Mutations in a minibinder against a bacterial RNA 3'-terminal-phosphate cyclase

A positively charged arginine stands out among the largely nonpolar helical residues that form this site on bacterial RNA 3'-terminal-phosphate cyclase (ATP). The binder is a 70-residue miniprotein that meets the site mainly through its second and third helices. All structures and outcomes here come from computer modelling, and none is a laboratory measurement.

Target sequence: MIEINGREGEGGGQIVRSSLALAAVTGQPVRITNIRGGRKKPGLLRQHLAGVRAIQQVCSGEVSGDQLGSCELTLVPGELSGGDYRFEVGSAGSAILVAQTILPVLLHADAPSTITIGGGTHASWAPPFDFSCVATCRCWLV

Starting binder sequence: NKLIKKLQKIVKKASKELHNGKLSKEDKIKLMVKVTIEIEDMVKPEGKESILILIFFKSKLFYIVKNVLQ

The arginine is target R17, which forms a salt bridge with binder E40. The rest of the binder's helix 2 runs past target Q14, S18 and L22 toward the strand holding I2. Helix 3 lies against target P104, V25 and H108. Each candidate carries mutations in the binder and is compared with the best design so far.

The first candidate combines L52R and K58L and is predicted to bind more tightly. Both positions lie in helix 3. Binder L52 has no stable contact, and arginine there only grazes target W140. At position 58, leucine rests on target P104 as lysine did, so the gain may come from covering a nonpolar ring without bringing a charge to the interface. Neither mutation is tested alone, and both are carried forward.

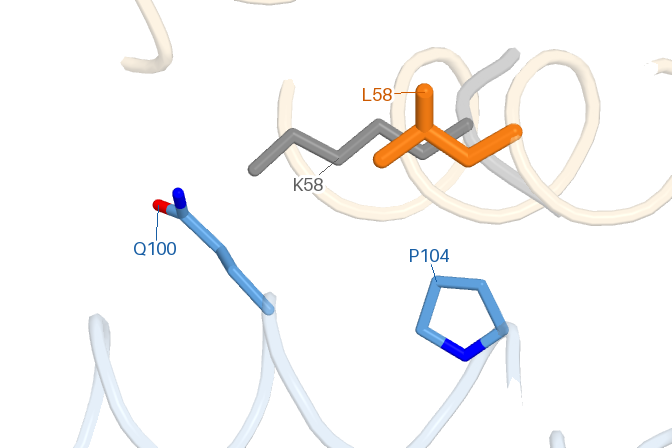
K58L near target Q100 and P104, with the old side chain in gray, the new one in orange and target residues in blue. Throughout, dashed lines are the polar contacts of just the one model drawn; the discussion ignores those that don't recur across predictions.

D41L with E46Y leaves predicted binding about the same. Binder D41, in helix 2, hydrogen-bonds to target Q14 but sits near the like charge of target E10. Leucine gives up the bond, removes that charge and packs against Q14, changes that may offset one another. Loop position 46 makes no lasting contact with either side chain. The pair is not kept.

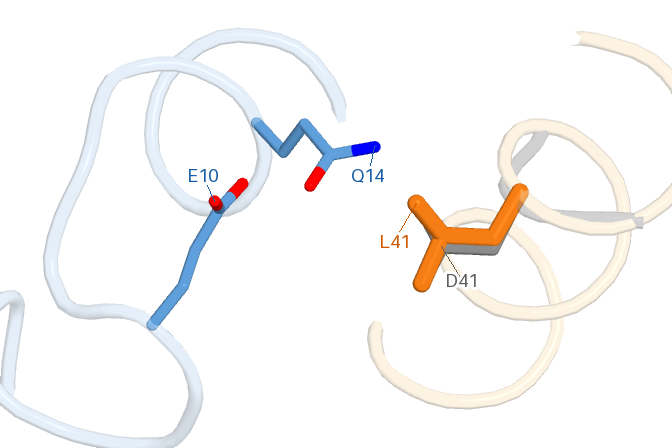
D41L beside target E10 and Q14.

F56Y and Y63H, both in helix 3, are predicted to be tolerated, with no clear gain. The ring at binder position 56 trades contact with target W140 for contact with L141, and histidine at 63 leans on target H108 as tyrosine did. Each swap retains an aromatic ring, which may explain the lack of effect. The best design so far is unchanged.

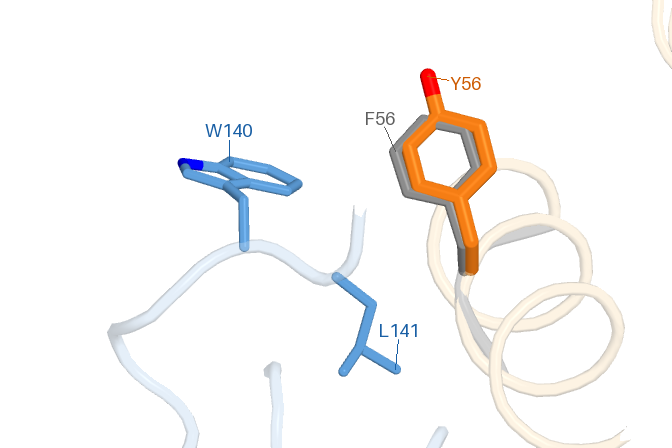
F56Y with target W140 and L141.

The candidate with I29F and T36Y, both in helix 2, is expected to be a stronger binder. Binder I29 touches target I2, T26 and Q28. Phenylalanine keeps I2 and Q28 and reaches I4, L22, A23 and V30, suggesting that the larger ring fills a hydrophobic pocket between the target's helix and strands. Tyrosine at 36 packs on target S18, as threonine did. The contacts point to F29, although the two effects are not separated. Both mutations join L52R and K58L in the best design so far.

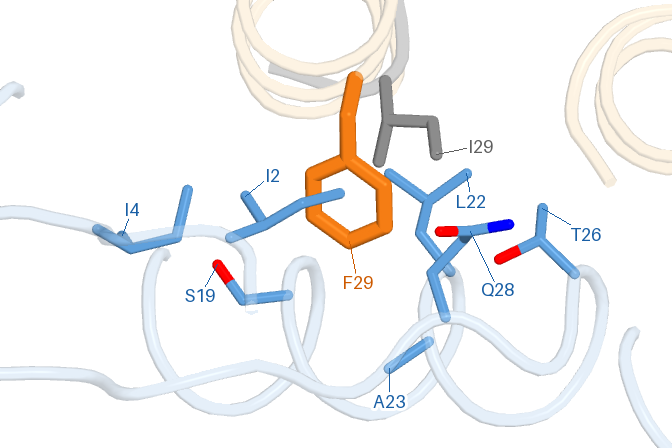
I29F among target I2, I4, S19, L22, A23, T26 and Q28.

With E40K and I55V, predicted binding is weaker. Binder E40 loses its salt bridge to target R17 and its hydrogen bond to Q14, and the lysine contacts Q100 instead. A positive charge is plausibly a poor substitute so near an arginine. Valine at 55, in helix 3, still meets target L103 and P104 and adds L107, but it could share the blame. Neither mutation is retained.

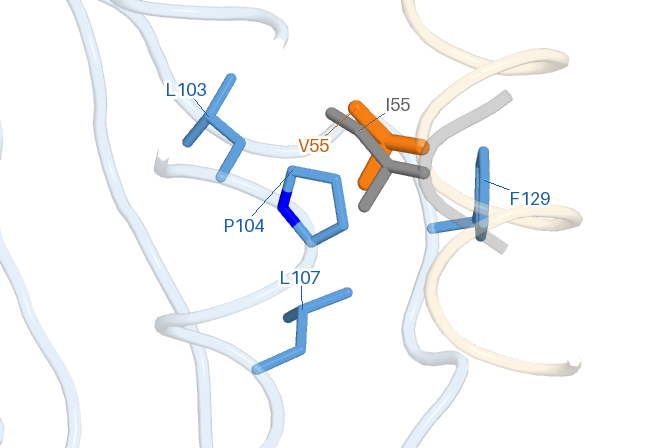
I55V near target L103, P104, L107 and F129.

V33N together with E40S is predicted to destabilize the complex severely. Binder V33, in helix 2, packs against target S19 and L22. Asparagine stays against L22 and adds hydrogen bonds to S18 and S19, while serine at 40 exchanges the R17 and Q14 interactions for a bond to target Q100. The new bonds apparently cannot make up for a lost ion pair and a polar amide beside a leucine. The candidate is discarded.

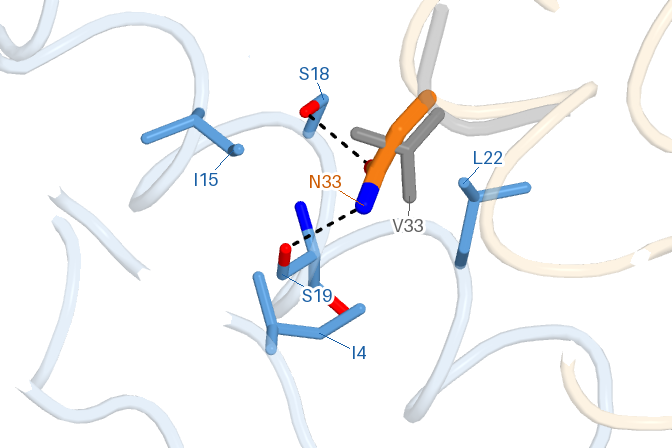
V33N facing target I4, I15, S18, S19 and L22.

The pair L58Y and K66I is predicted to bind more weakly. Tyrosine at binder position 58 contacts target P104, like leucine, and finds no new partner for its extra bulk. Farther along helix 3, isoleucine at 66 replaces a hydrogen bond to the target H108 backbone with packing on V25 and H108. Binder V65 also loses touch with target L22. A poorer fit at either position could be responsible, and the pair is dropped.

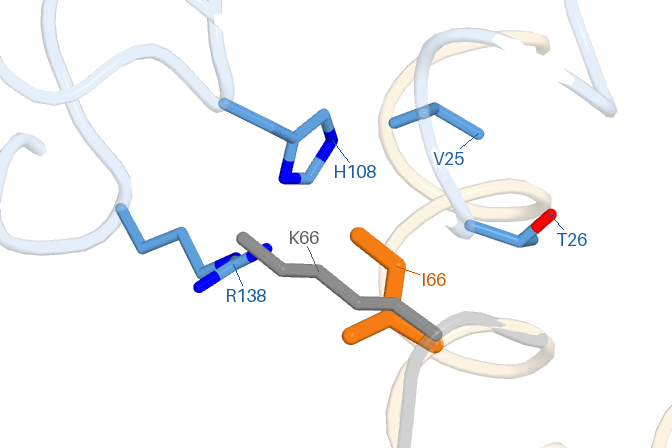
K66I near target V25, T26, H108 and R138.

V33S and Y63D give a candidate that is expected to be a weaker binder. Serine at binder position 33 hydrogen-bonds to target S18 but gives up valine's packing on S19 and L22. As with asparagine, a polar group seems a poor exchange here. Aspartate at 63 still touches target H108, though without the broad ring that tyrosine and histidine offer, so it may also contribute. The binder keeps V33 and Y63.

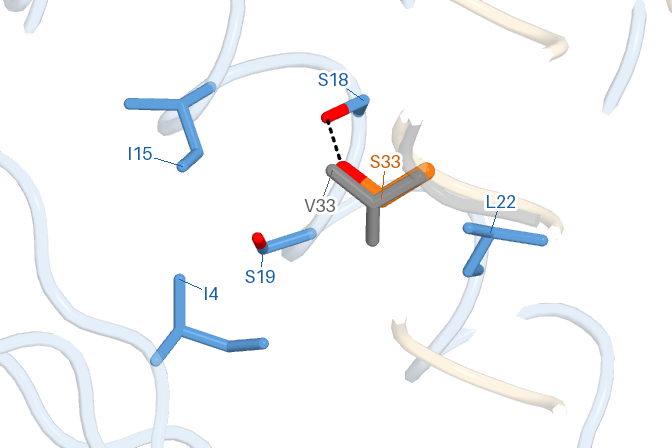
V33S with target I4, I15, S18, S19 and L22.

Predicted binding is much weaker with I55P and L58A. Proline at binder position 55 retains target L103 but loses P104, and alanine at 58 meets P104 with only a methyl group. The pair probably strips away much of the nonpolar cover on this patch. Proline also lacks the backbone NH needed for helical hydrogen bonding and may distort helix 3. Both mutations are rejected.

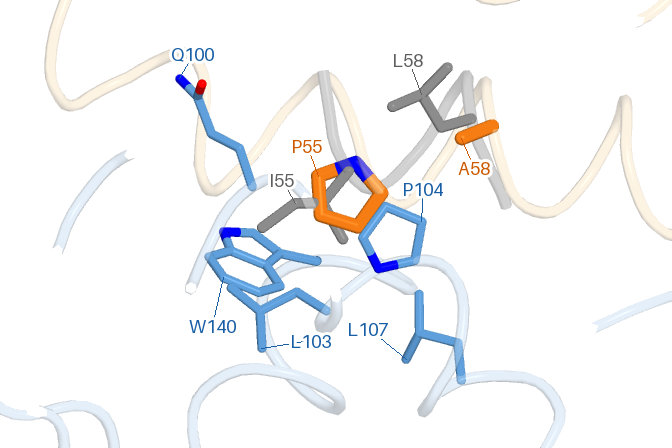
I55P and L58A opposite target Q100, L103, P104, L107 and W140.

F29L with K66M is predicted to be damaging. Leucine at binder position 29 touches only target I2, leaving the contacts that phenylalanine made with I4, L22, A23, Q28 and V30 unmade. This fits the idea that the pocket suits a large ring. Methionine at 66, like isoleucine, swaps the bond to the target H108 backbone for packing on V25 and H108, and its share of the loss is unknown. F29 and K66 stay.

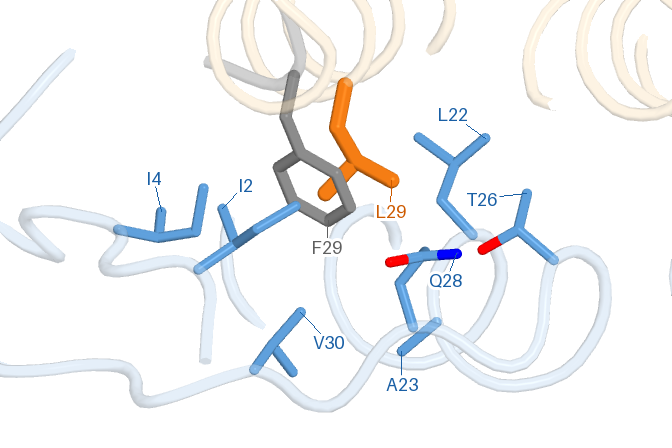
F29L among target I2, I4, L22, A23, T26, Q28 and V30.

The candidate carrying N20E and F62L is predicted to bind more weakly. Binder position 20 lies in a loop and has no consistent contact before or after. Binder F62, in helix 3, bridges target A21, L22 and V25 on one helix and P104, V105 and H108 on another. Leucine keeps all of these except H108. The smaller side chain is the likelier cause, though an effect of the added charge is not excluded. Neither change is adopted.

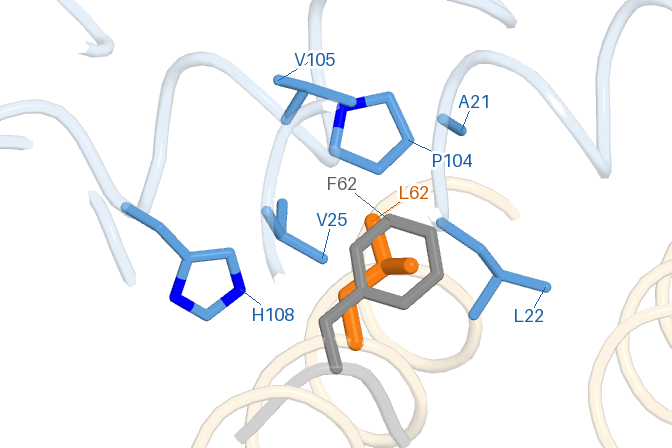
F62L between target A21, L22, V25, P104, V105 and H108.

V65L and L69N are predicted to destabilize the complex. Binder V65, late in helix 3, touches target L22 and T26, whereas leucine keeps only T26 despite its greater size. In the binder's tail, L69 packs on T26, and asparagine merely brushes T26 and Q28. Looser packing at this end of the interface may account for the result. The best design so far stands.

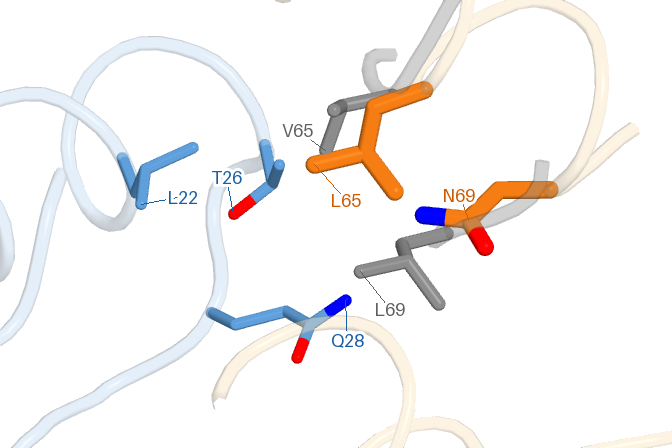
V65L and L69N near target L22, T26 and Q28.

With E40T and D41N, the binder is expected to be far weaker. Both new side chains still hydrogen-bond to target Q14, but the salt bridge to target R17 is gone. Since removing the charge at 41 was tolerated in the D41L candidate, losing the glutamate at 40 is the more probable cause. Hydrogen bonds to Q14 appear insufficient to replace it, and the pair is set aside.

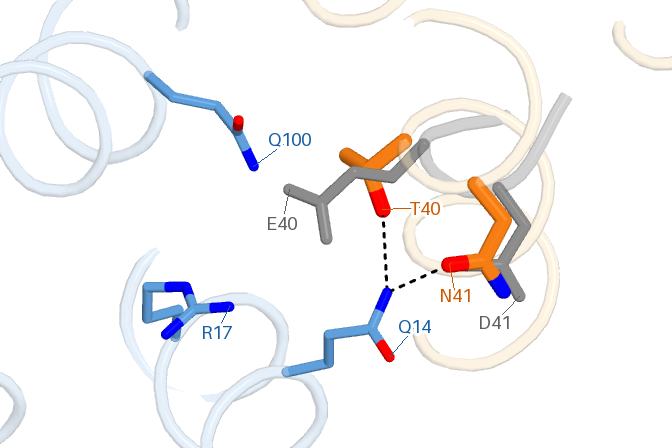
E40T and D41N with target Q14, R17 and Q100.

I55V, this time with N67D, is predicted to weaken binding. Valine at binder position 55 touches target L103 and P104 just as isoleucine does, and position 67 in helix 3 makes no persistent contact in either form. The contacts at these positions do not explain the loss. Slightly less nonpolar bulk at 55 and a new charge at 67 are both possible causes. Neither is kept.

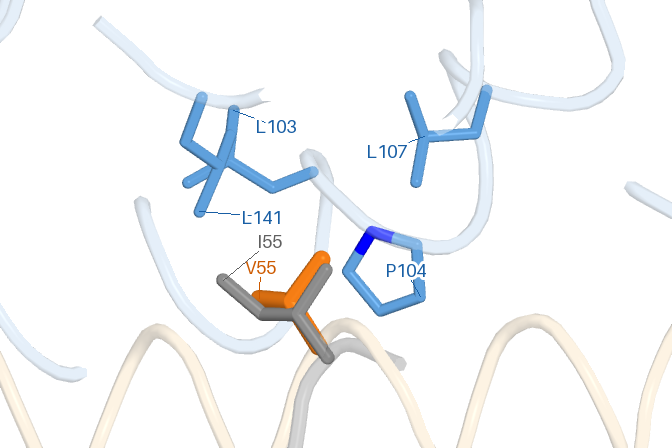
I55V near target L103, P104, L107 and L141.

E26A and Q70Y make no clear difference to predicted binding. Alanine at 26, in binder helix 2, keeps contact with target I2 but loses a hydrogen bond to the E3 backbone. At the binder's terminus, tyrosine replaces a backbone hydrogen bond to target Q28 with a side-chain bond and packs on T26 and Q28. These changes may cancel. Binder K66 also loses its bond to the target H108 backbone, suggesting that this bond is not essential. The pair is not carried forward.

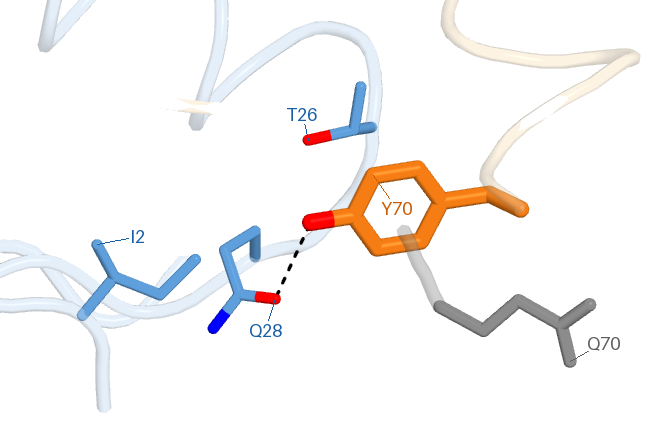
Q70Y with target I2, T26 and Q28.

Predicted binding is weaker for I37T with L69Q. Binder I37, in helix 2, packs against target Q14 and I15, and the smaller, polar threonine loses I15. Glutamine at 69 stays on target T26 and adds a hydrogen bond to its backbone. Once more, extra polarity does not seem to compensate for replacing hydrophobic side chains, though the two effects cannot be separated. Both mutations are left out.

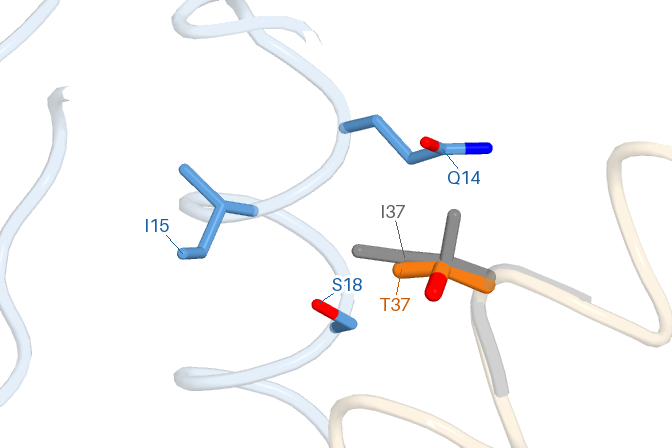
I37T beside target Q14, I15 and S18.

The best design overall carries I29F, T36Y, L52R and K58L. It is predicted to bind more tightly than the starting design, and its interface is modelled with confidence.

Final binder sequence: NKLIKKLQKIVKKASKELHNGKLSKEDKFKLMVKVYIEIEDMVKPEGKESIRILIFFLSKLFYIVKNVLQ

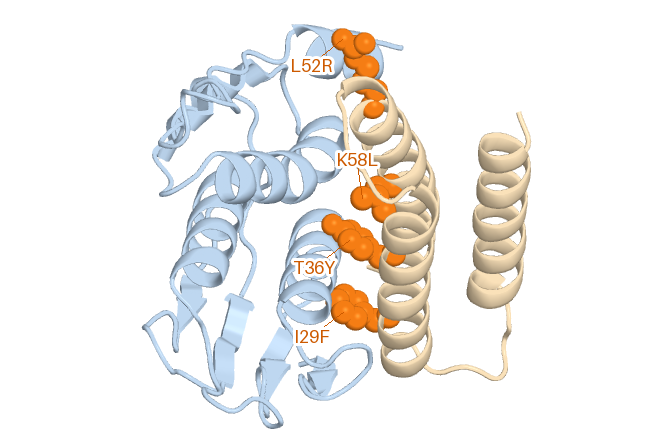
The whole final complex, with the target in pale blue, the binder in pale orange and side chains that differ from the start as orange spheres.

For this target, the predictions favor a hydrophobic interface with a well-placed acid, bearing in mind that every mutation is judged as part of a pair. Binder F29 fills the pocket around target I2, I4 and V30, and binder F62 spans the helices bearing target L22 and P104, so both positions appear to need large aromatic rings. Binder position 40 calls for glutamate opposite target R17, as every candidate that replaces it is predicted to bind more weakly. Aliphatic side chains suit the surrounding binder positions: V33 and V65 against target L22, I37 against I15, I55 and L58 against P104, and L69 against T26. Binder positions 26, 41, 46, 56 and 70 appear more forgiving, and 63 accepts histidine as well as tyrosine. The predictions argue against proline in helix 3, smaller side chains at 29, 55 or 62, loss of the negative charge at 40, and polar replacements at 33, 37 or 69, even where these add hydrogen bonds.